Biochemist: The target is a stress-response A/B barrel domain-containing protein from Naegleria, possibly just one domain of it: MSKKVDHVVFFKLREVSEEKEKELMEELNALPSKIEGVQTLTFGRNITPERAKGYNYALRATFDSREIIQKYAIHPDHVKVATKLKELFEAPPICLDWEY

The starting design is a 78-residue minibinder: GSLKQELRNLIQENKRRVRRIKKKADRETKIILEVYADLLQMFAEIVNELSEGDEEELERQKELLMQLIKSIEAVENR

This is the structural model for those sequences.
């Protein structure tokens, strides 16, 4: 039985309008239904900036197995929203994946 | 050549393809291509860590890389 994966990404993003933030949230929230093996995904603004080193958003997703990591990364629906996020980067994101 | 070297060659070929397309692309397409460049680099790092004897995993990497290449070709053909 395969171990599951938590996928976590910390972003340092340019400030965006509330409308743009909502658009990103909606597009990211749709990914579990579009990409096989993605169980959950949340994306949110950091509420504790004191120790965040300027990183102001985070994404957490749960994958069925480690095989999903690359499948998710290359999926066209993920690339579409990743492109929107990349346009906003002020620093490289920090990405961690671990099995449980 | 080996499957590992075949994958390295494919990755490098597609990195050059992405750079070529980017030179003539509009701003939105350039950002898409930068995402594809990041993904190609991810494949390069994964393949580099595999041994030539890891044939099953190298074949899996080839299958996934071909999916990425199809996506890149779709951008090129727009």
């Amino acid at each position: 039985m395969s171990k599951k994966v938590d996928h976590v990404v910390f972003f340092k993003l340019r400030e965006v309008s509330e409308e743009k933030e909502k658009e990103l949230m909606e597009e990211l929230n749709a990914l579990p239904s579009k990409i096989e093996g993605v169980q959950t995904l949340t994306f949110g603004r950091n509420i504790t900036p004191e120790r965040a080193k300027g990183y102001n958003y985070a994404l957490r997703a749960t994958f069925d197995s480690r095989e999903i990591i690359q499948k998710y990364a290359i999926h066209p629906d993920h690339v579409k929203v990743a492109t929107k996020l990349k346009e906003l980067f002020e620093a490289p994101p920090i990405c961690l994946d671990w099995e449980y | 050549g080996s499957l590992k070297q075949e994958l390295r060659n494919l990755i490098q070929e597609n990195k050059r393809r992405v750079r070529r397309i980017k030179k003539k692309a509009d701003r939105e397409t350039k950002i898409i291509l930068e995402v594809y460049a990041d993904l190609l680099q991810m494949f390069a790092e994964i393949v580099n860590e595999l041994s030539e004897g890891d044939e099953e995993e190298l074949e899996r990497q080839k299958e996934l890389l071909m999916q990425l290449i199809k996506s890149i070709e779709a951008v090129e053909n727009r």

Where do they meet?

Structural biologist: Along a mostly helical stretch of the target, where nonpolar Ala73, Ile74, Val79 and Ala82 lie between Gln70 at one end and Thr83, Lys86 and Glu87 at the other. The binder's second and third helices cover it. All structures and binding effects here are computed, not measured, with each verdict resting on how a structure prediction model rates the interface. Each variant is compared with its parent, the best design so far.

Biochemist: What does Phe43 to Ile do in the binder's second helix?

Structural biologist: Predicted binding is weaker. Phe43 rests against target Ile74, whereas isoleucine only grazes target Gln70. The shorter, branched side chain probably cannot reach the nonpolar surface that the ring covers, so phenylalanine stays.

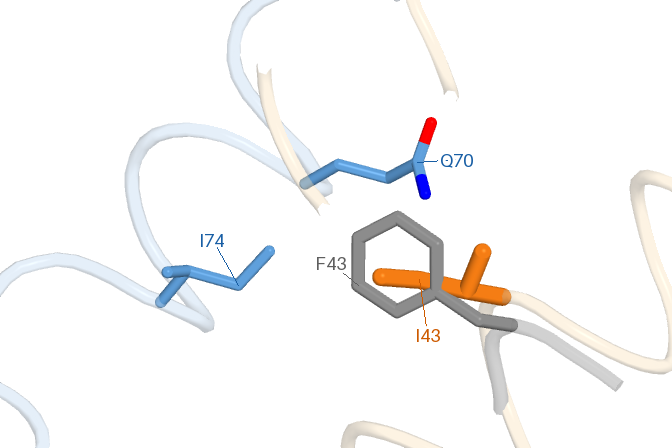
Binder Phe43 to Ile near target Gln70 and Ile74, with the old side chain gray, the new one orange and target residues blue. These views use one predicted model apiece and draw its polar contacts as dashes; only those that persist from model to model count as bonds in the text.

Biochemist: And Glu34 to Leu with Val35 to Ser, on the same helix?

Structural biologist: That variant is inferior by the score. Glu34 lies against target Lys86, which leucine hardly reaches. Val35 covers target Ala82, Thr83 and Lys86, while serine offers only a hydrogen bond to Thr83. Lost packing may outweigh that bond, though either replacement could be responsible.

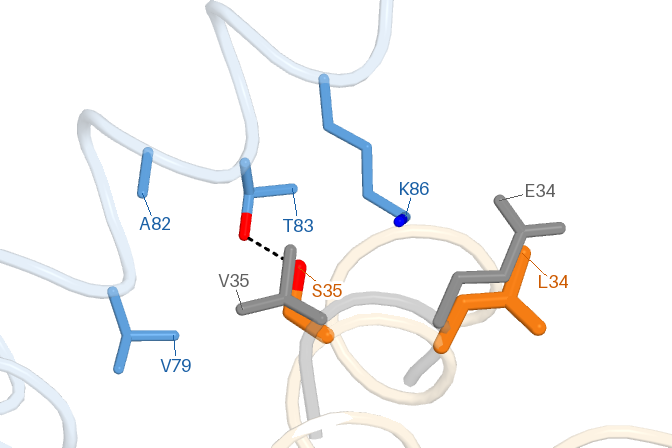
Binder Glu34 to Leu and Val35 to Ser, with target Val79, Ala82, Thr83 and Lys86.

Biochemist: How about Tyr36 to Arg?

Structural biologist: It is expected to be a much weaker binder. The tyrosine sits on target Val79, but arginine merely brushes Val79 and Thr83. Binder Ile31 and Ile32 also lose Thr83. A flexible, charged side chain seems a poor partner for valine.

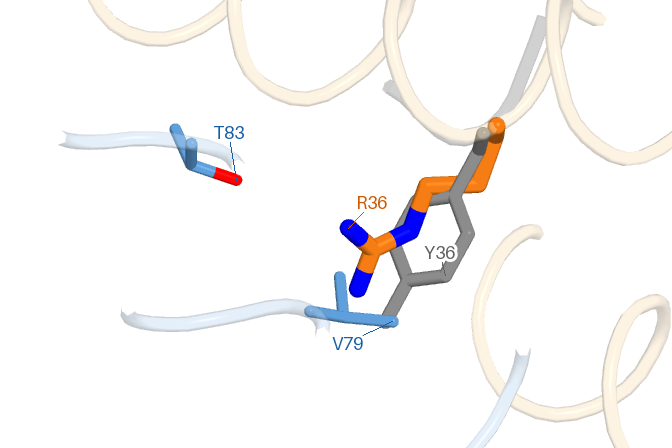
Binder Tyr36 to Arg, with target Val79 and Thr83.

Biochemist: What about Tyr36 to Phe, with Gln67 to Leu in the third helix?

Structural biologist: Predicted binding is about the same, so the parent stays. Phenylalanine has only a faint contact with target Val79, while leucine, like glutamine, meets target Ile74. The tyrosine hydroxyl may be dispensable, or the replacements may offset each other.

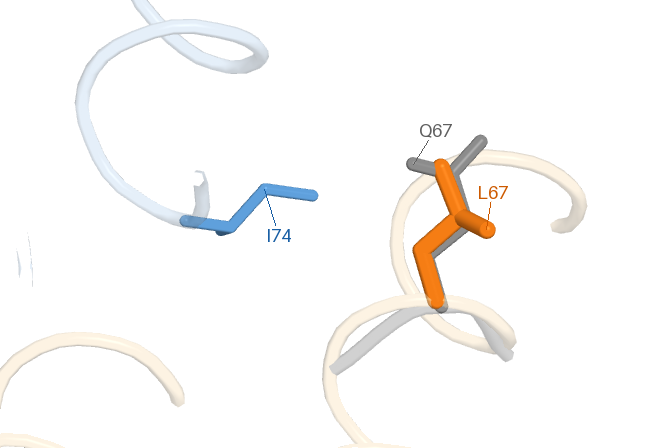
Binder Gln67 to Leu, with target Ile74.

Biochemist: Back on the second helix, what of Glu28 to Leu and Leu39 to Phe?

Structural biologist: Together they are predicted to diminish binding greatly. Position 28 has no steady target contact either way, and phenylalanine touches target Ala73 and Ile74 just as leucine does. Binder Gln67 loses Ile74, so the ring might crowd its surroundings, but the contacts don't explain so large a drop.

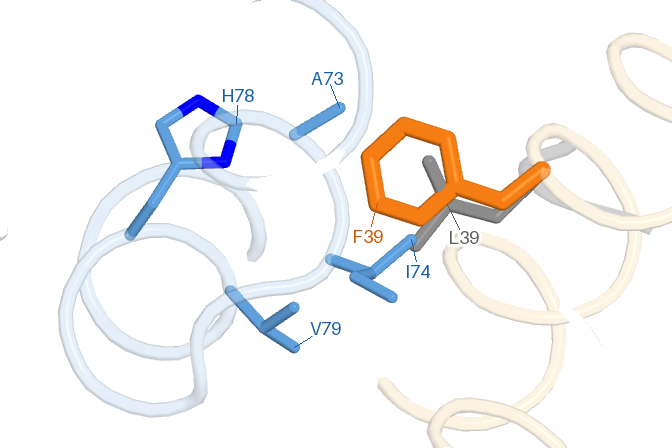
Binder Leu39 to Phe, with target Ala73, Ile74, His78 and Val79.

Biochemist: And Val35 to Tyr with Gln61 to Asn?

Structural biologist: Far inferior by the score. On the third helix, asparagine preserves glutamine's hydrogen bond to target Gln70. Tyrosine keeps target Ala82 and Lys86 but trades Thr83 for Val79, and binder Glu34 loses Lys86. The ring may be too bulky here, although its effect isn't isolated.

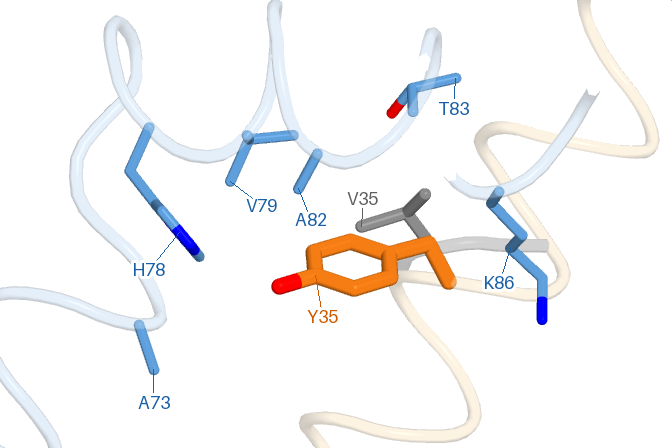
Binder Val35 to Tyr, with target Ala73, His78, Val79, Ala82, Thr83 and Lys86.

Biochemist: What happens with Ile31 to Val and Glu34 to Met?

Structural biologist: Predicted binding is essentially unchanged, and neither is kept. Valine still reaches target Thr83, Lys86 and Glu87, and methionine takes over glutamate's contact with Lys86. Lying along the lysine's hydrocarbon stem may matter more at position 34 than carrying a charge.

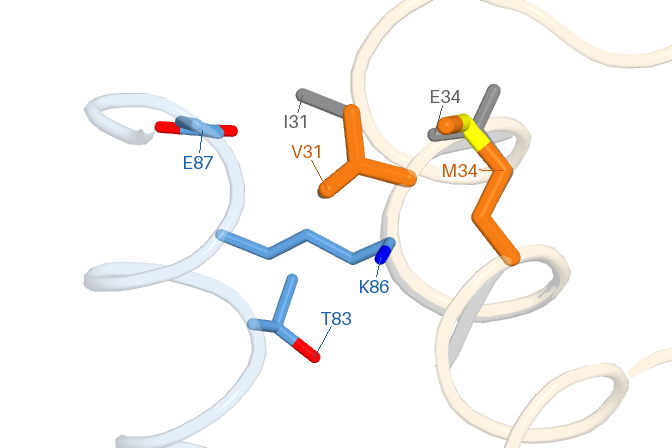
Binder Ile31 to Val and Glu34 to Met, with target Thr83, Lys86 and Glu87.

Biochemist: How about Gln41 to Glu in the second helix and Ser71 to Gln in the third?

Structural biologist: Predicted binding is stronger, and this variant becomes the parent. Ser71 only skims target Pro76. The longer glutamine rests against that proline and hydrogen-bonds to the backbone of target Ile74, though binder Val35 loses target Ala82. Position 41 has no steady target contact before or after, so Gln71 is the likelier contributor, but the two aren't separated.

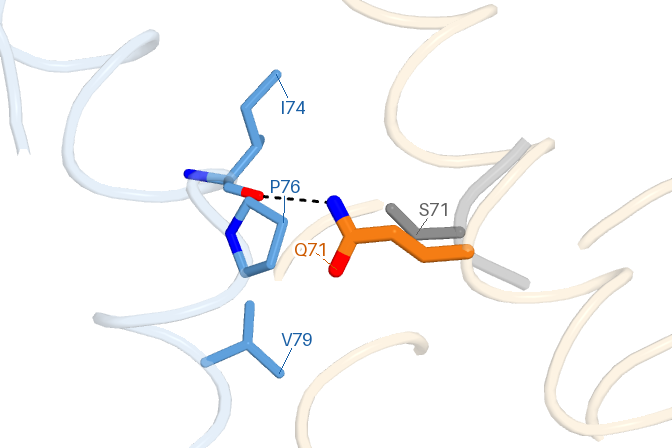
Binder Ser71 to Gln, with target Ile74, Pro76 and Val79.

Biochemist: And Arg8 to Lys with Arg60 to Lys?

Structural biologist: The score is level with the parent's, so both arginines stay. Position 8, on the first helix, makes no lasting target contact. On the third, Arg60 leans against target Glu67, and lysine forms a salt bridge with it. Both replacements conserve charge, which may be why little changes.

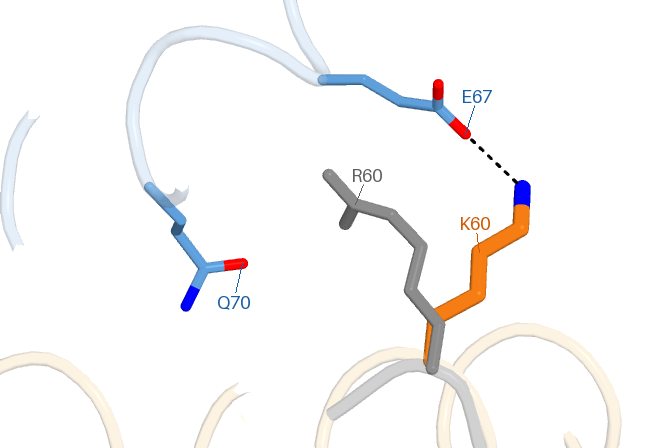
Binder Arg60 to Lys, with target Glu67 and Gln70.

Biochemist: What do Ile46 to Leu and Gln71 to Met do?

Structural biologist: They are predicted to diminish binding. Leucine, on the second helix, retains isoleucine's contact with target Gln70. Methionine touches target Ile74, Pro76 and Val79 but cannot supply glutamine's hydrogen bond to the backbone. That suggests the bond is worth more than added nonpolar contact, though Leu46 could share the blame.

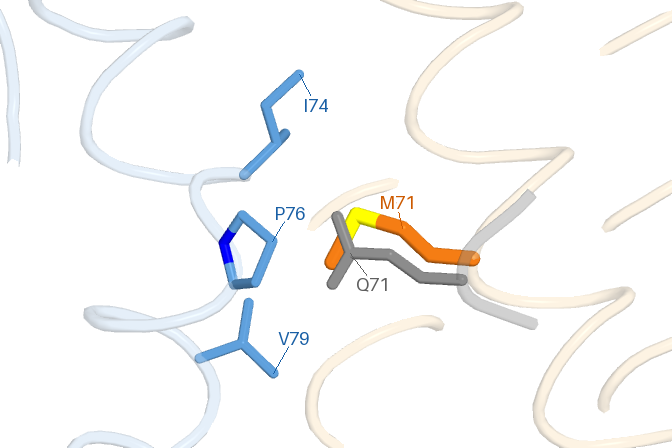
Binder Gln71 to Met, with target Ile74, Pro76 and Val79.

Biochemist: What about Leu39 to Pro?

Structural biologist: A weaker binder is expected. Proline keeps target Ile74 but loses Ala73, and the salt bridges from binder Arg27 to target Glu87 and binder Asp38 to target Lys86 disappear. Proline lacks the backbone hydrogen that a helix uses, so it may distort the second helix, at a cost that new contacts elsewhere don't repay.

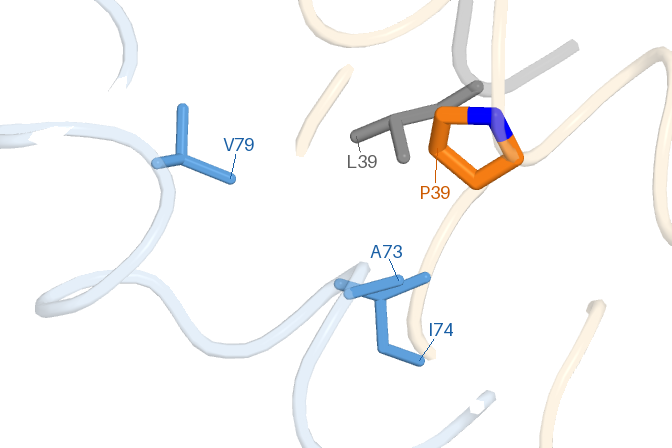
Binder Leu39 to Pro, with target Ala73, Ile74 and Val79.

Biochemist: And next door, Asp38 to Tyr?

Structural biologist: Predicted binding is weaker. Aspartate's salt bridge with target Lys86 goes, tyrosine finds no steady partner, and binder Val35 also loses that lysine. The negative charge probably helps hold Lys86 against the binder.

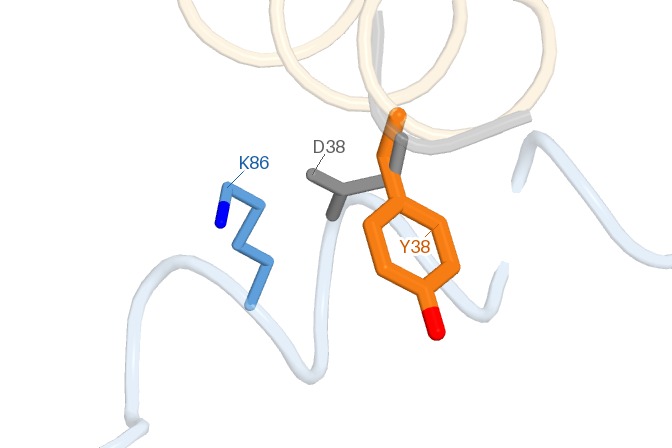
Binder Asp38 to Tyr, with target Lys86.

Biochemist: How does Tyr36 to Trp with Arg60 to Asp fare?

Structural biologist: By the score, it is far inferior. Despite its size, tryptophan scarcely meets target Val79, where tyrosine sits well. Aspartate gives up arginine's contact with target Glu67 and might be repelled by that like charge. Either loss could drive the result.

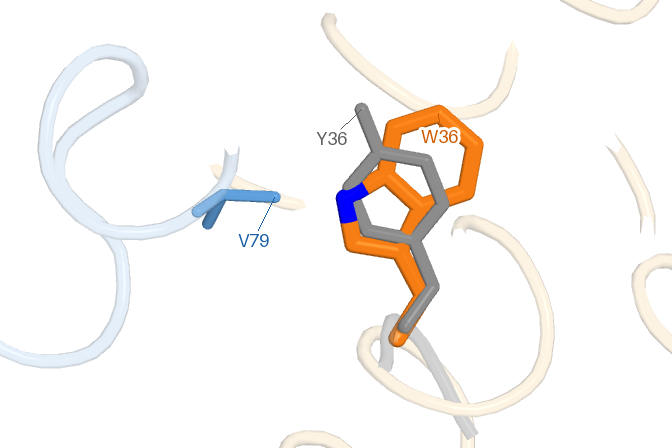
Binder Tyr36 to Trp, with target Val79.

Biochemist: What does Ile32 to Glu do on the second helix?

Structural biologist: It is predicted to boost binding and is carried into the new parent. Isoleucine lies against target Thr83, while glutamate only grazes Val79 and Thr83. Elsewhere, binder Val35 regains target Ala82, and binder Leu68 settles against target Ile74. The helices may seat better, but glutamate's own contacts don't explain the gain.

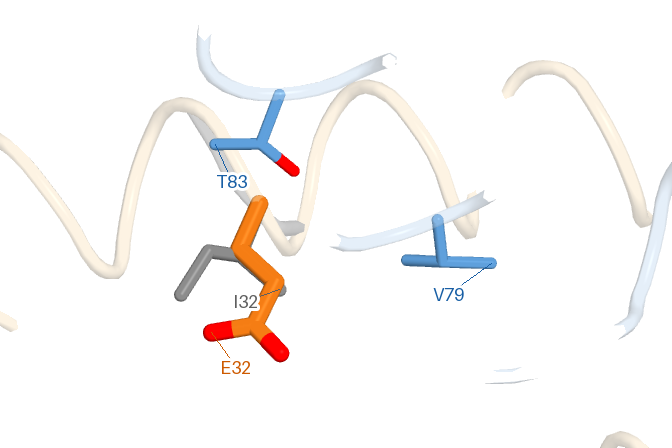
Binder Ile32 to Glu, with target Val79 and Thr83.

Biochemist: And Leu64 to Arg on the third?

Structural biologist: Predicted binding hardly moves, so leucine stays. Arginine keeps leucine's contacts with target Gln70 and Ile74, adding a salt bridge to target Glu67 and a hydrogen bond to Gln70. However, it approaches the target's positive Lys71, and binder Ile46 loses Gln70. The gains and costs plausibly cancel.

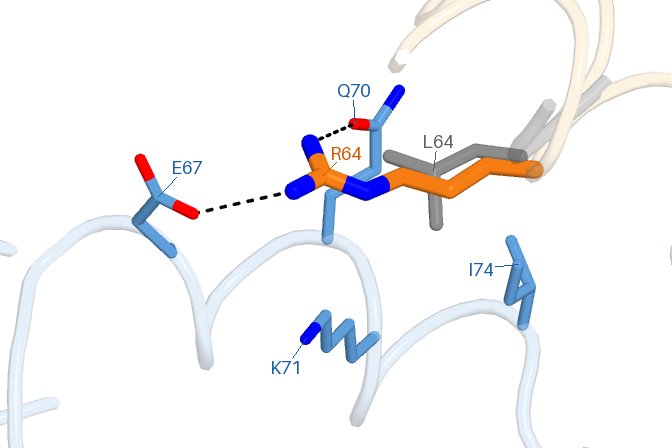
Binder Leu64 to Arg, with target Glu67, Gln70, Lys71 and Ile74.

Biochemist: What about Arg27 to Ser with Ile46 to Thr?

Structural biologist: The variant is comparable by the score and isn't adopted. Serine loses arginine's packing and salt bridge with target Glu87, and threonine keeps only a trace of isoleucine's contact with target Gln70. These positions sit at opposite ends of the second helix's footprint, which may make them more forgiving.

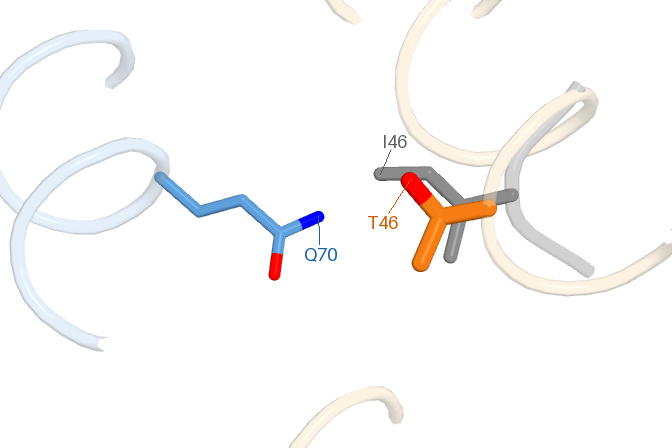
Binder Ile46 to Thr, with target Gln70.

Biochemist: And Leu39 to Lys with Gln61 to Tyr?

Structural biologist: That is expected to be a weaker binder. Lysine still touches target Ala73 and Ile74, but brings a charge to a nonpolar patch. Tyrosine replaces the hydrogen bond to target Gln70 with simple packing, and binder Leu64 shifts from Gln70 to target Lys71. Either the charge or the missing bond could be the cost.

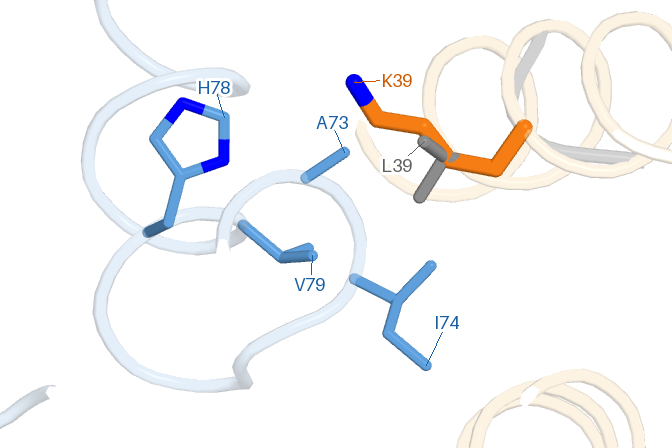
Binder Leu39 to Lys, with target Ala73, Ile74, His78 and Val79.

Biochemist: Which design comes out best overall?

Structural biologist: The one carrying Ile32 to Glu, Gln41 to Glu and Ser71 to Gln. It is far superior to the start by the score, and its interface is confidently predicted. Its sequence is: GSLKQELRNLIQENKRRVRRIKKKADRETKIELEVYADLLEMFAEIVNELSEGDEEELERQKELLMQLIKQIEAVENR

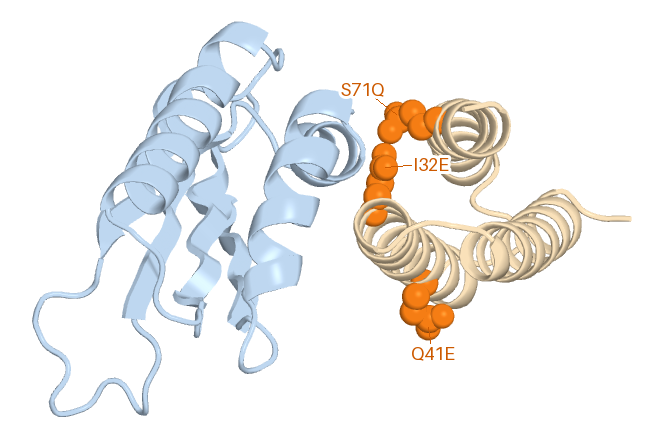
The final complex, with the target pale blue, the binder pale orange and side chains that differ from the start as orange spheres.

Biochemist: So what does this target want from a binder?

Structural biologist: The predictions favor a closely fitted nonpolar center: binder Phe43 on target Ile74, Leu39 on Ala73 and Ile74, Tyr36 on Val79, and a compact Val35 against Ala82, Thr83 and Lys86. Around it they favor polar partners, with binder Asp38 pairing with target Lys86, Gln71 bonding to the Ile74 backbone, and perhaps Gln61 bonding to Gln70. Glutamate is preferred to isoleucine at binder position 32, while positions 27, 46 and 64 look more tolerant.

In the binder, they disfavor isoleucine at 43, arginine at 36, proline at 39 and tyrosine at 38. Paired replacements also caution, less directly, against serine or tyrosine at 35, tryptophan at 36, a ring or positive charge at 39, aspartate at 60 and methionine at 71.